Mutations in a minibinder against a bacterial YopX domain protein

The target was a bacterial YopX protein domain-containing protein.

Target sequence: MELRKVFACGVSWGDGKPSYFEEFKKHNSAILGSYSRRIEYFRDLQVGDLIAAKEGFKIIAIGEAASVSEEYCTWKDLIDEEKANYYGVSLEDEVDIIEVNRWIELEEPIIYENRGTGLIKKDEVREKCNEVFGRN

Starting binder sequence: MEEYREIYKKLSTEELMQLVAEIRQLKAELLAEFFEELAAIRANVPDPGLAEAAEEEVKEEHRKVMKELRDLTNIALEINAEQQQ

Here is the predicted structure of the unmutated complex.
Amino acid sequence: MELRKVFACGVSWGDGKPSYFEEFKKHNSAILGSYSRRIEYFRDLQVGDLIAAKEGFKIIAIGEAASVSEEYCTWKDLIDEEKANYYGVSLEDEVDIIEVNRWIELEEPIIYENRGTGLIKKDEVREKCNEVFGRN
Amino acid sequence: MEEYREIYKKLSTEELMQLVAEIRQLKAELLAEFFEELAAIRANVPDPGLAEAAEEEVKEEHRKVMKELRDLTNIALEINAEQQQ
């Protein structure tokens, strides 16, 4: 069985800032700042690749990319000013968006101790992520 | 957007997911056209200030269209999820 590529997508705008994973769910999307150092990996994702919502070292949900990355979106397309203040983002901050049809939230998070956003290289973690979506 | 919701409520899961697929195909085509349009501006507008202004106009229109299409697919996905309950 060939493992699908998995991209770990952070769910906050910075350390200590509130999670916006609720926006991932509300908008059926993965959302990544357009100036992320890992943005080119995100933009290279294809339909069928997996995206792991990552809170700190914990993968909390898995989605399957249903679109390629939409560039030149902003937070104002997704949230109002009250939410922007809460998440610590500017409405004018640019984001890329990849659609998913749904997020499979994990009852037990998958631990992935690599820092930050990016492609998951550890085969054990990729395998666990692939098993979650395939078992739905 | 409320009128689309009422229309989508009348559709089956199969019809909703077909609509989502069609909208996503349209978005993929528009994305390709968008990048071609930006490339054309960069190639044909030598003044950096004018090129940048033209690019910003194209980006803003693209953003609005993509948001509208994304909102439509989100409504369809929401309705489909409700039907599965």
């Amino acid at each position: 069985m060939e493992l699908r590529k998995v991209f770990a997508c952070g769910v906050s705008w910075g350390d200590g800032k509130p999670s916006y994973f609720e926006e991932f769910k509300k908008h059926n999307s993965a959302i990544l700042g357009s100036y992320s150092r890992r943005i080119e990996y995100f933009r290279d994702l294809q339909v069928g690749d997996l995206i792991a919502a990552k809170e700190g070292f914990k993968i909390i949900a898995i989605g399957e990319a249903a679109s390629v990355s939409e560039e030149y979106c902003t937070w104002k397309d997704l949230i109002d000013e009250e939410k922007a203040n809460y998440y610590g983002v500017s409405l004018e901050d640019e984001v890329d968006i990849i659609e998913v049809n749904r997020w499979i939230e994990l009852e037990e998070p998958i631990i992935y101790e690599n820092r930050g956003t990016g492609l998951i290289k550890k085969d054990e973690v990729r395998e666990k992520c692939n098993e979650v979506f395939g078992r739905n | 957007m409320e009128e689309y919701r009422e229309i989508y409520k009348k559709l089956s899961t199969e019809e909703l997911m077909q609509l989502v697929a069609e909208i996503r195909q349209l978005k993929a085509e528009l994305l390709a056209e968008f990048f071609e349009e930006l490339a054309a501006i960069r190639a044909n507008v030598p003044d950096p200030g004018l090129a940048e202004a033209a690019e910003e106009e194209v980006k803003e229109e693209h953003r609005k269209v993509m948001k509208e299409l994304r909102d439509l697919t989100n409504i369809a996905l929401e309705i489909n999820a409700e039907q599965q309950q």

All structures and binding outcomes described here were computed, not measured.

Round 1 combined Phe35Tyr in the binder's second helix with Thr73Val in its third. Phe35 had rested against target Glu71, and Thr73 had hydrogen-bonded to target Glu99. Predicted binding improved, and this variant became the working design. Tyr35 kept the packing and added a hydrogen bond to Glu71, while Val73 only grazed Glu99. Either mutation could have been responsible.

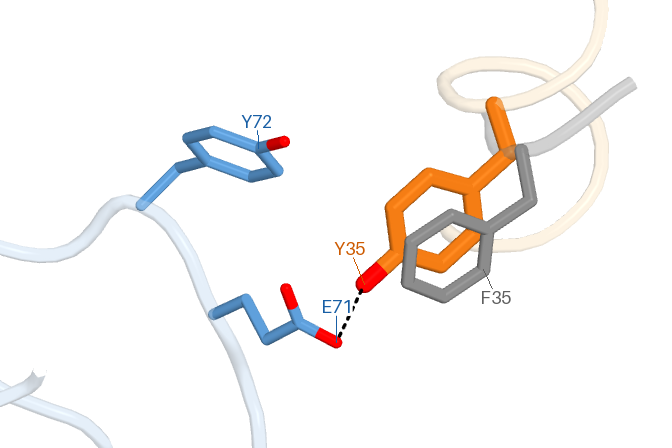
Phe35Tyr, with the old side chain in gray, the new one in orange, and target Glu71 and Tyr72 in blue. Each close-up shows one of several predicted models, with close polar atoms joined by dashes; only those that persist from model to model count as bonds in the text.

Round 2 tried Tyr35His and Asn74Lys. Tyr35 had contacted target Glu71, while Asn74, in the third helix, had hydrogen-bonded to target Asn28 and the backbone of His27. Predicted binding was essentially unchanged, so the working design stayed. His35 preserved the Glu71 contacts, but Lys74 merely brushed target Lys26 and His27. New second-helix packing on target Val68 and Glu70 may have offset the lost bonds.

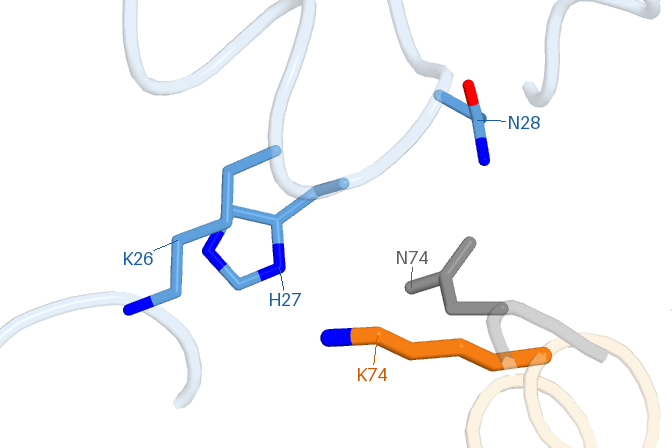
Asn74Lys with target Lys26, His27 and Asn28.

Round 3 made Leu77Thr in the third helix, where leucine had packed against target Asn28 and Asn101. The variant ranked far worse and was dropped. Threonine scarcely reached either residue, suggesting that it was too short to replace leucine's packing.

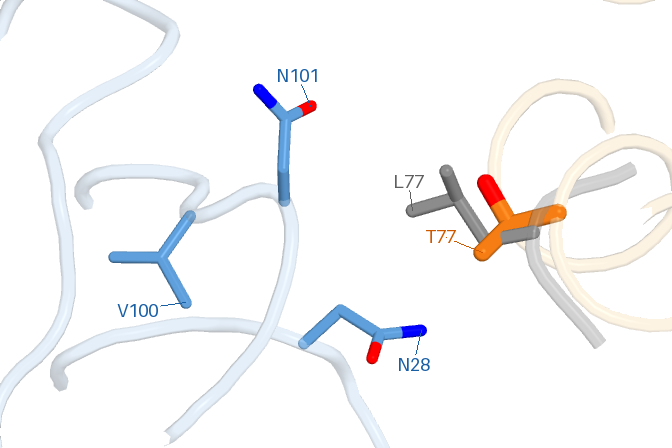
Leu77Thr with target Asn28, Val100 and Asn101.

Round 4 tested Arg24Ser in the second helix. The arginine had formed a salt bridge with target Glu99 and a hydrogen bond with Asn101. Predicted binding was greatly reduced, and Arg24 stayed. The binder shifted, with Ser24 touching target Ser67 and bonding to the Val68 backbone, while binder Asn74 lost its hold on target His27. A short, neutral side chain apparently could not anchor the original pose.

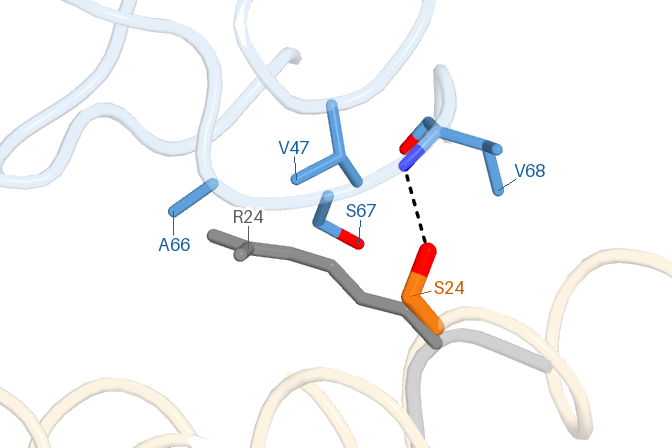
Arg24Ser, with the old binder laid onto the new pose, near target Ala66, Ser67 and Val68.

Round 5 replaced the same partner of target Glu99 and Asn101 through Arg24Met. This design was predicted to bind much more weakly and was set aside. Methionine lay against target Ala66 and Glu99 but made neither polar interaction, so length without arginine's charged tip seemed insufficient.

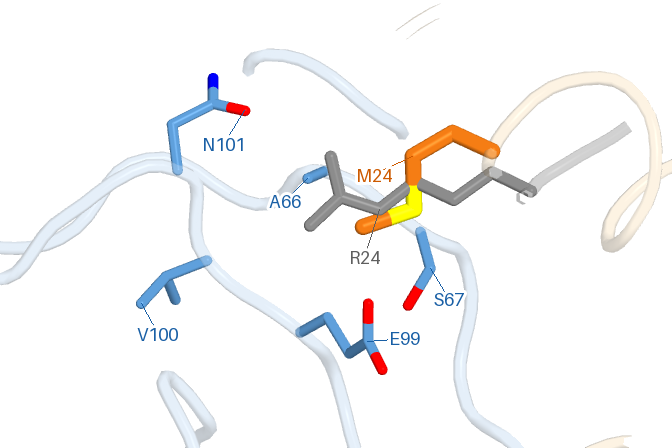
Arg24Met with target Ala66, Glu99 and Asn101.

Round 6 paired Tyr35Phe with Val58Ala. Tyr35 had hydrogen-bonded to target Glu71, whereas Val58, in the third helix, had no lasting target contact. The pair ranked about level with the working design and was not adopted. Phe35 packed against target Glu71 and Tyr72, and Ala58 stayed off the interface. The tyrosine hydroxyl therefore probably contributed little.

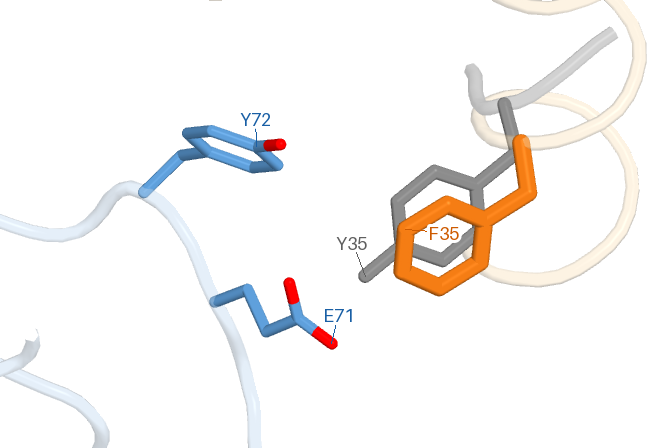
Tyr35Phe with target Glu71 and Tyr72.

Round 7 introduced Lys59Phe and Asn74Tyr in the third helix. Lys59 had leaned on target Tyr72, and Asn74 had bonded to target His27 and Asn28. Predicted binding was far weaker, and both were discarded. No reliable pose emerged. The bulky rings may have fitted poorly, but neither could be singled out.

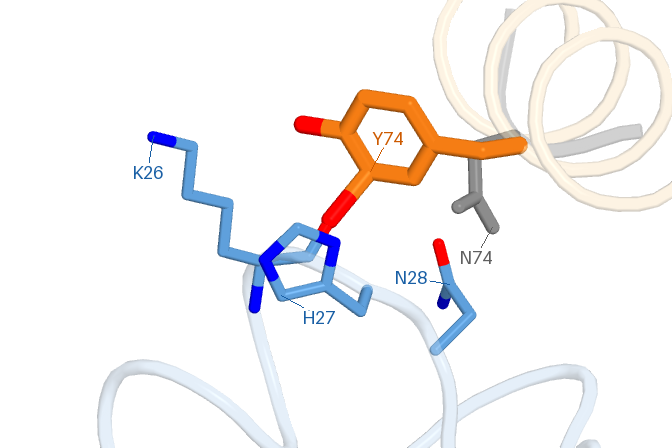
Asn74Tyr with target Lys26, His27 and Asn28.

Round 8 made Glu78Asn at a third-helix position with no persistent target contact. The variant was predicted to bind more tightly and became the working design. Asn78 hydrogen-bonded to target Asn28, and binder Arg70 gained packing against target Glu99. The new amide bond plausibly helped, as might removing a negative charge from a binder facing an acidic site.

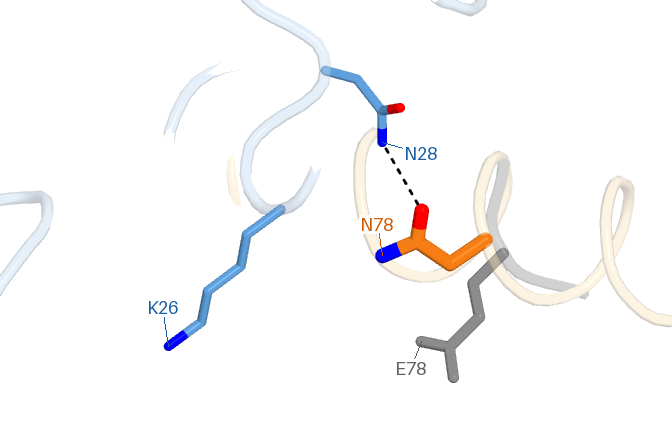
Glu78Asn with target Lys26 and Asn28.

Round 9 combined Arg70Gly and Leu77Glu. Binder Arg70, in the third helix, had formed a salt bridge with target Glu70 and packed against Ile97 and Glu99; Leu77 had covered target Asn28 and Asn101. The design ranked far worse and was dropped. It could not be placed with confidence. Losing the salt bridge, loosening the helix with glycine or putting a charge in place of leucine could each have contributed.

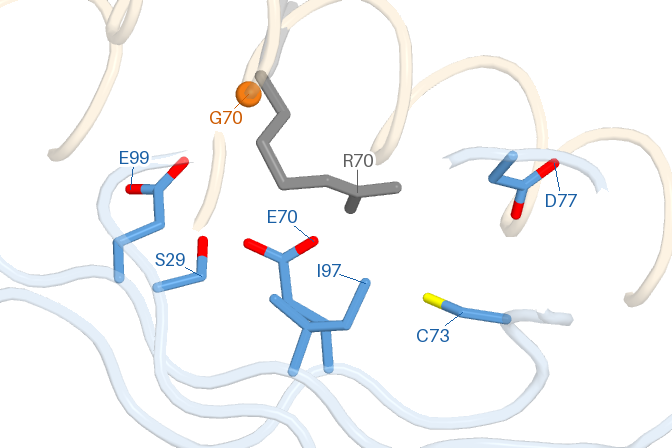
Arg70Gly, with the variant laid onto the earlier design's pose, near target Glu70, Ile97 and Glu99.

Round 10 tried Lys27His and Lys67Glu. Lys27, in the second helix, had made salt bridges to target Glu70 and Glu99, and Lys67, in the third, had lain against target Asp77. Predicted binding was sharply reduced, so both lysines stayed. The pose was uncertain, though less positive charge and a new carboxylate would be expected to suit these acidic partners poorly.

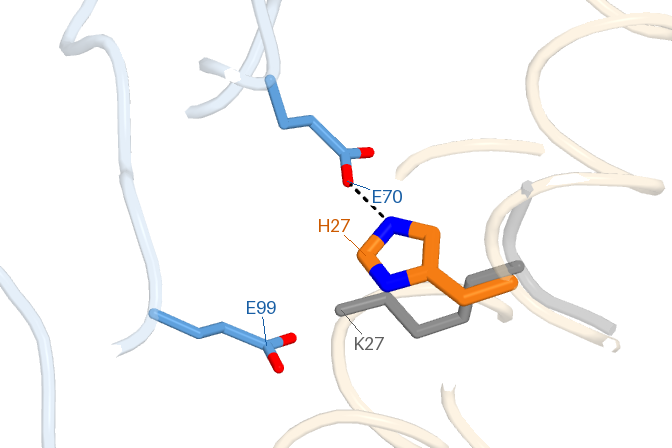
Lys27His with target Glu70 and Glu99.

Round 11 brought together Arg24Val and Asn74Glu. Arg24 had held target Glu99 and Asn101, and Asn74 had held target His27 and Asn28. Much weaker predicted binding ruled the pair out. There was no dependable pose to inspect. The earlier Arg24 replacements suggested that losing arginine could have sufficed, leaving the effect of Glu74 unknown.

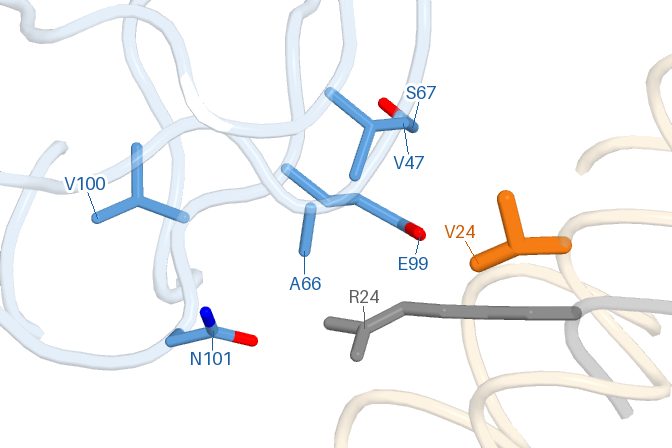
Arg24Val with target Ala66, Glu99 and Asn101.

Round 12 tested Arg24His with Arg63Gly. Arg24 had bonded to target Glu99 and Asn101. Arg63, in the third helix, had formed a salt bridge with target Asp77 and packed against Tyr72 and Cys73, close to the like charge of target Lys76. The variant ranked far worse and was not kept. His24 retained a hydrogen bond to Asn101 and touched target Ala66 and Glu99, while Gly63 made no stable contact. The loss of either salt bridge, or both, was a likely cause.

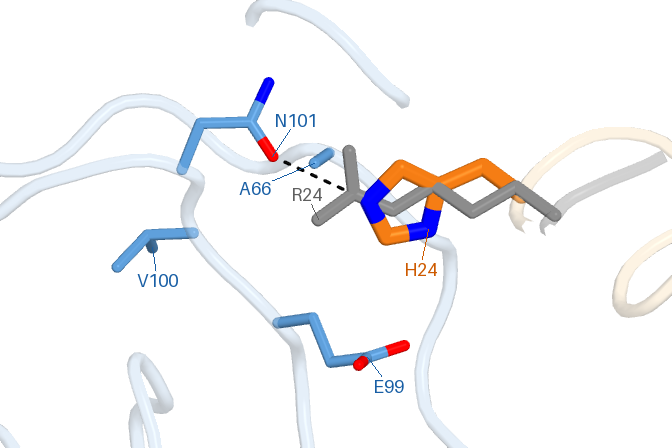
Arg24His with target Ala66, Glu99 and Asn101.

Round 13 made Ala81Asn near the end of the third helix, where alanine had no consistent target contact. Predicted binding was about the same, and Ala81 stayed. Asn81 only skimmed target Asn28, Asn101 and Arg102, probably too lightly to matter.

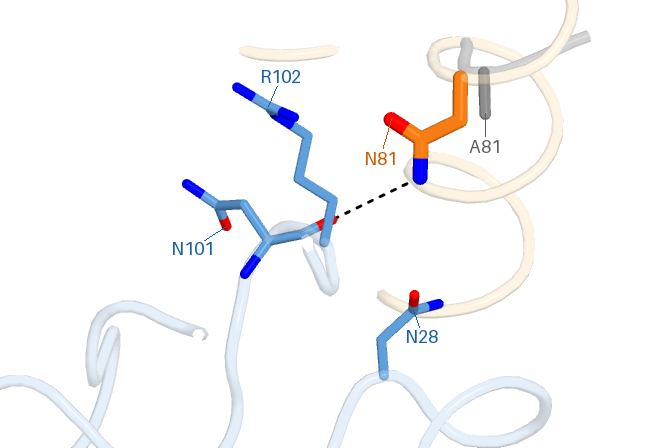
Ala81Asn with target Asn28, Asn101 and Arg102.

Round 14 applied Lys27Asn to the lysine bridging target Glu70 and Glu99. The design was predicted to bind far more weakly and was discarded. Asn27 hardly reached Glu99, and binder Arg70 also lost its packing there. This single mutation suggested that lysine's reach and charge were important between the glutamates.

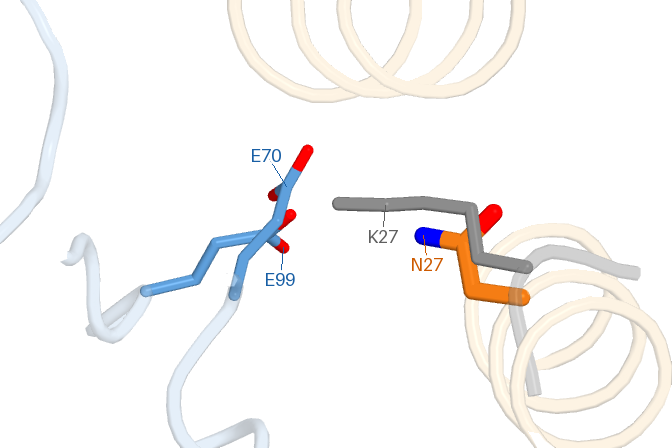
Lys27Asn with target Glu70 and Glu99.

Round 15 paired Lys67Asn with Leu77His. Lys67 had packed against target Asp77, and Leu77 against target Asn28 and Asn101. Predicted binding was greatly reduced, and neither was kept. Asn67 gained a hydrogen bond to Asp77 and His77 gained one to Asn101, but position 77 no longer packed on Asn28, nor binder Arg70 on target Glu99. The added bonds apparently could not repay the lost packing or positive charge.

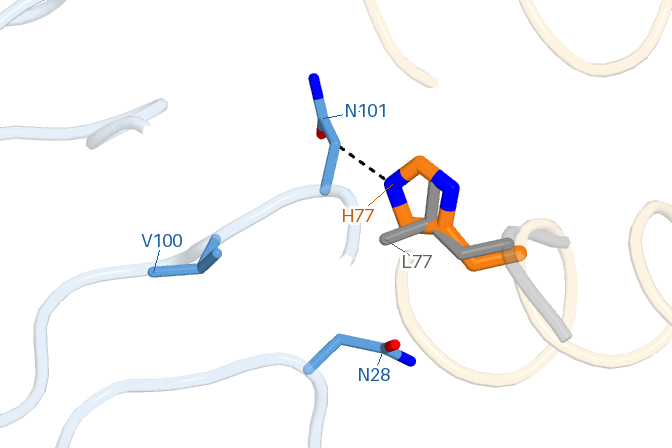
Leu77His with target Asn28, Val100 and Asn101.

Round 16 combined Leu31Ala and Tyr35Phe in the second helix. Leu31 had lightly touched target Val68, and Tyr35 had hydrogen-bonded to target Glu71. The variant ranked better and became the working design. Ala31 had no lasting contact, and Phe35 only brushed target Glu71 and Tyr72. Binder Arg63 and Arg70 also lost packing on target Cys73 and Glu99, respectively. These contacts did not explain the gain.

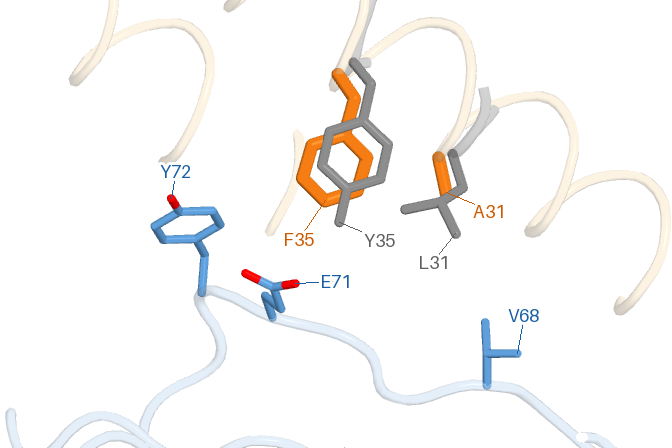
Tyr35Phe and Leu31Ala with target Val68, Glu71 and Tyr72.

The round 16 design was the best overall, ranking far better than the start with a confidently predicted interface. It carried Leu31Ala, Thr73Val and Glu78Asn, with position 35 back at phenylalanine.

Final binder sequence: MEEYREIYKKLSTEELMQLVAEIRQLKAELAAEFFEELAAIRANVPDPGLAEAAEEEVKEEHRKVMKELRDLVNIALNINAEQQQ

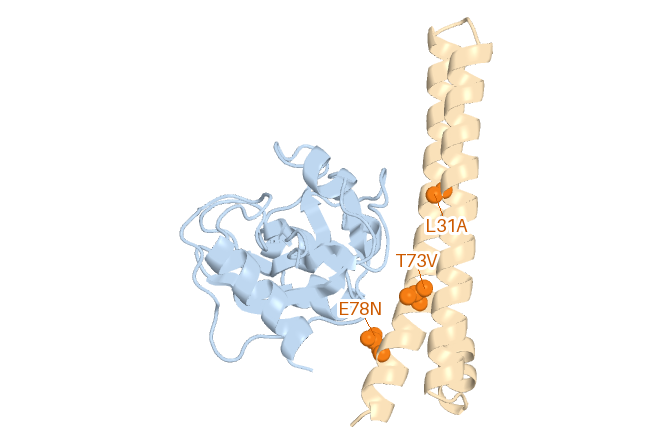
The whole final complex, with the target in pale blue, the binder in pale orange and side chains that differ from the start as orange spheres.

The predictions favored long, positively charged binder side chains facing the target's acidic residues. The clearest cases were Arg24, against target Glu99 and Asn101, and Lys27, between target Glu70 and Glu99. Binder Arg70 at target Glu70, and Arg63 and Lys67 at target Asp77, fitted the pattern, although they were changed only alongside other residues.

Around target His27, Asn28 and Asn101, the favored binder offered leucine packing at position 77 and an asparagine amide at 78. Asn74 supplied further hydrogen bonds, though lysine was tolerated there in one pairing. Binder Phe34 and Lys59 remained against target Tyr72. Position 35 accepted several aromatic rings, and the small nonpolar Ala31 and Val73 each arrived in an improved pair without being tested alone. The predictions argued against neutralizing or shortening the basic residues, and against trading Leu77 for a polar side chain, even one that added a hydrogen bond.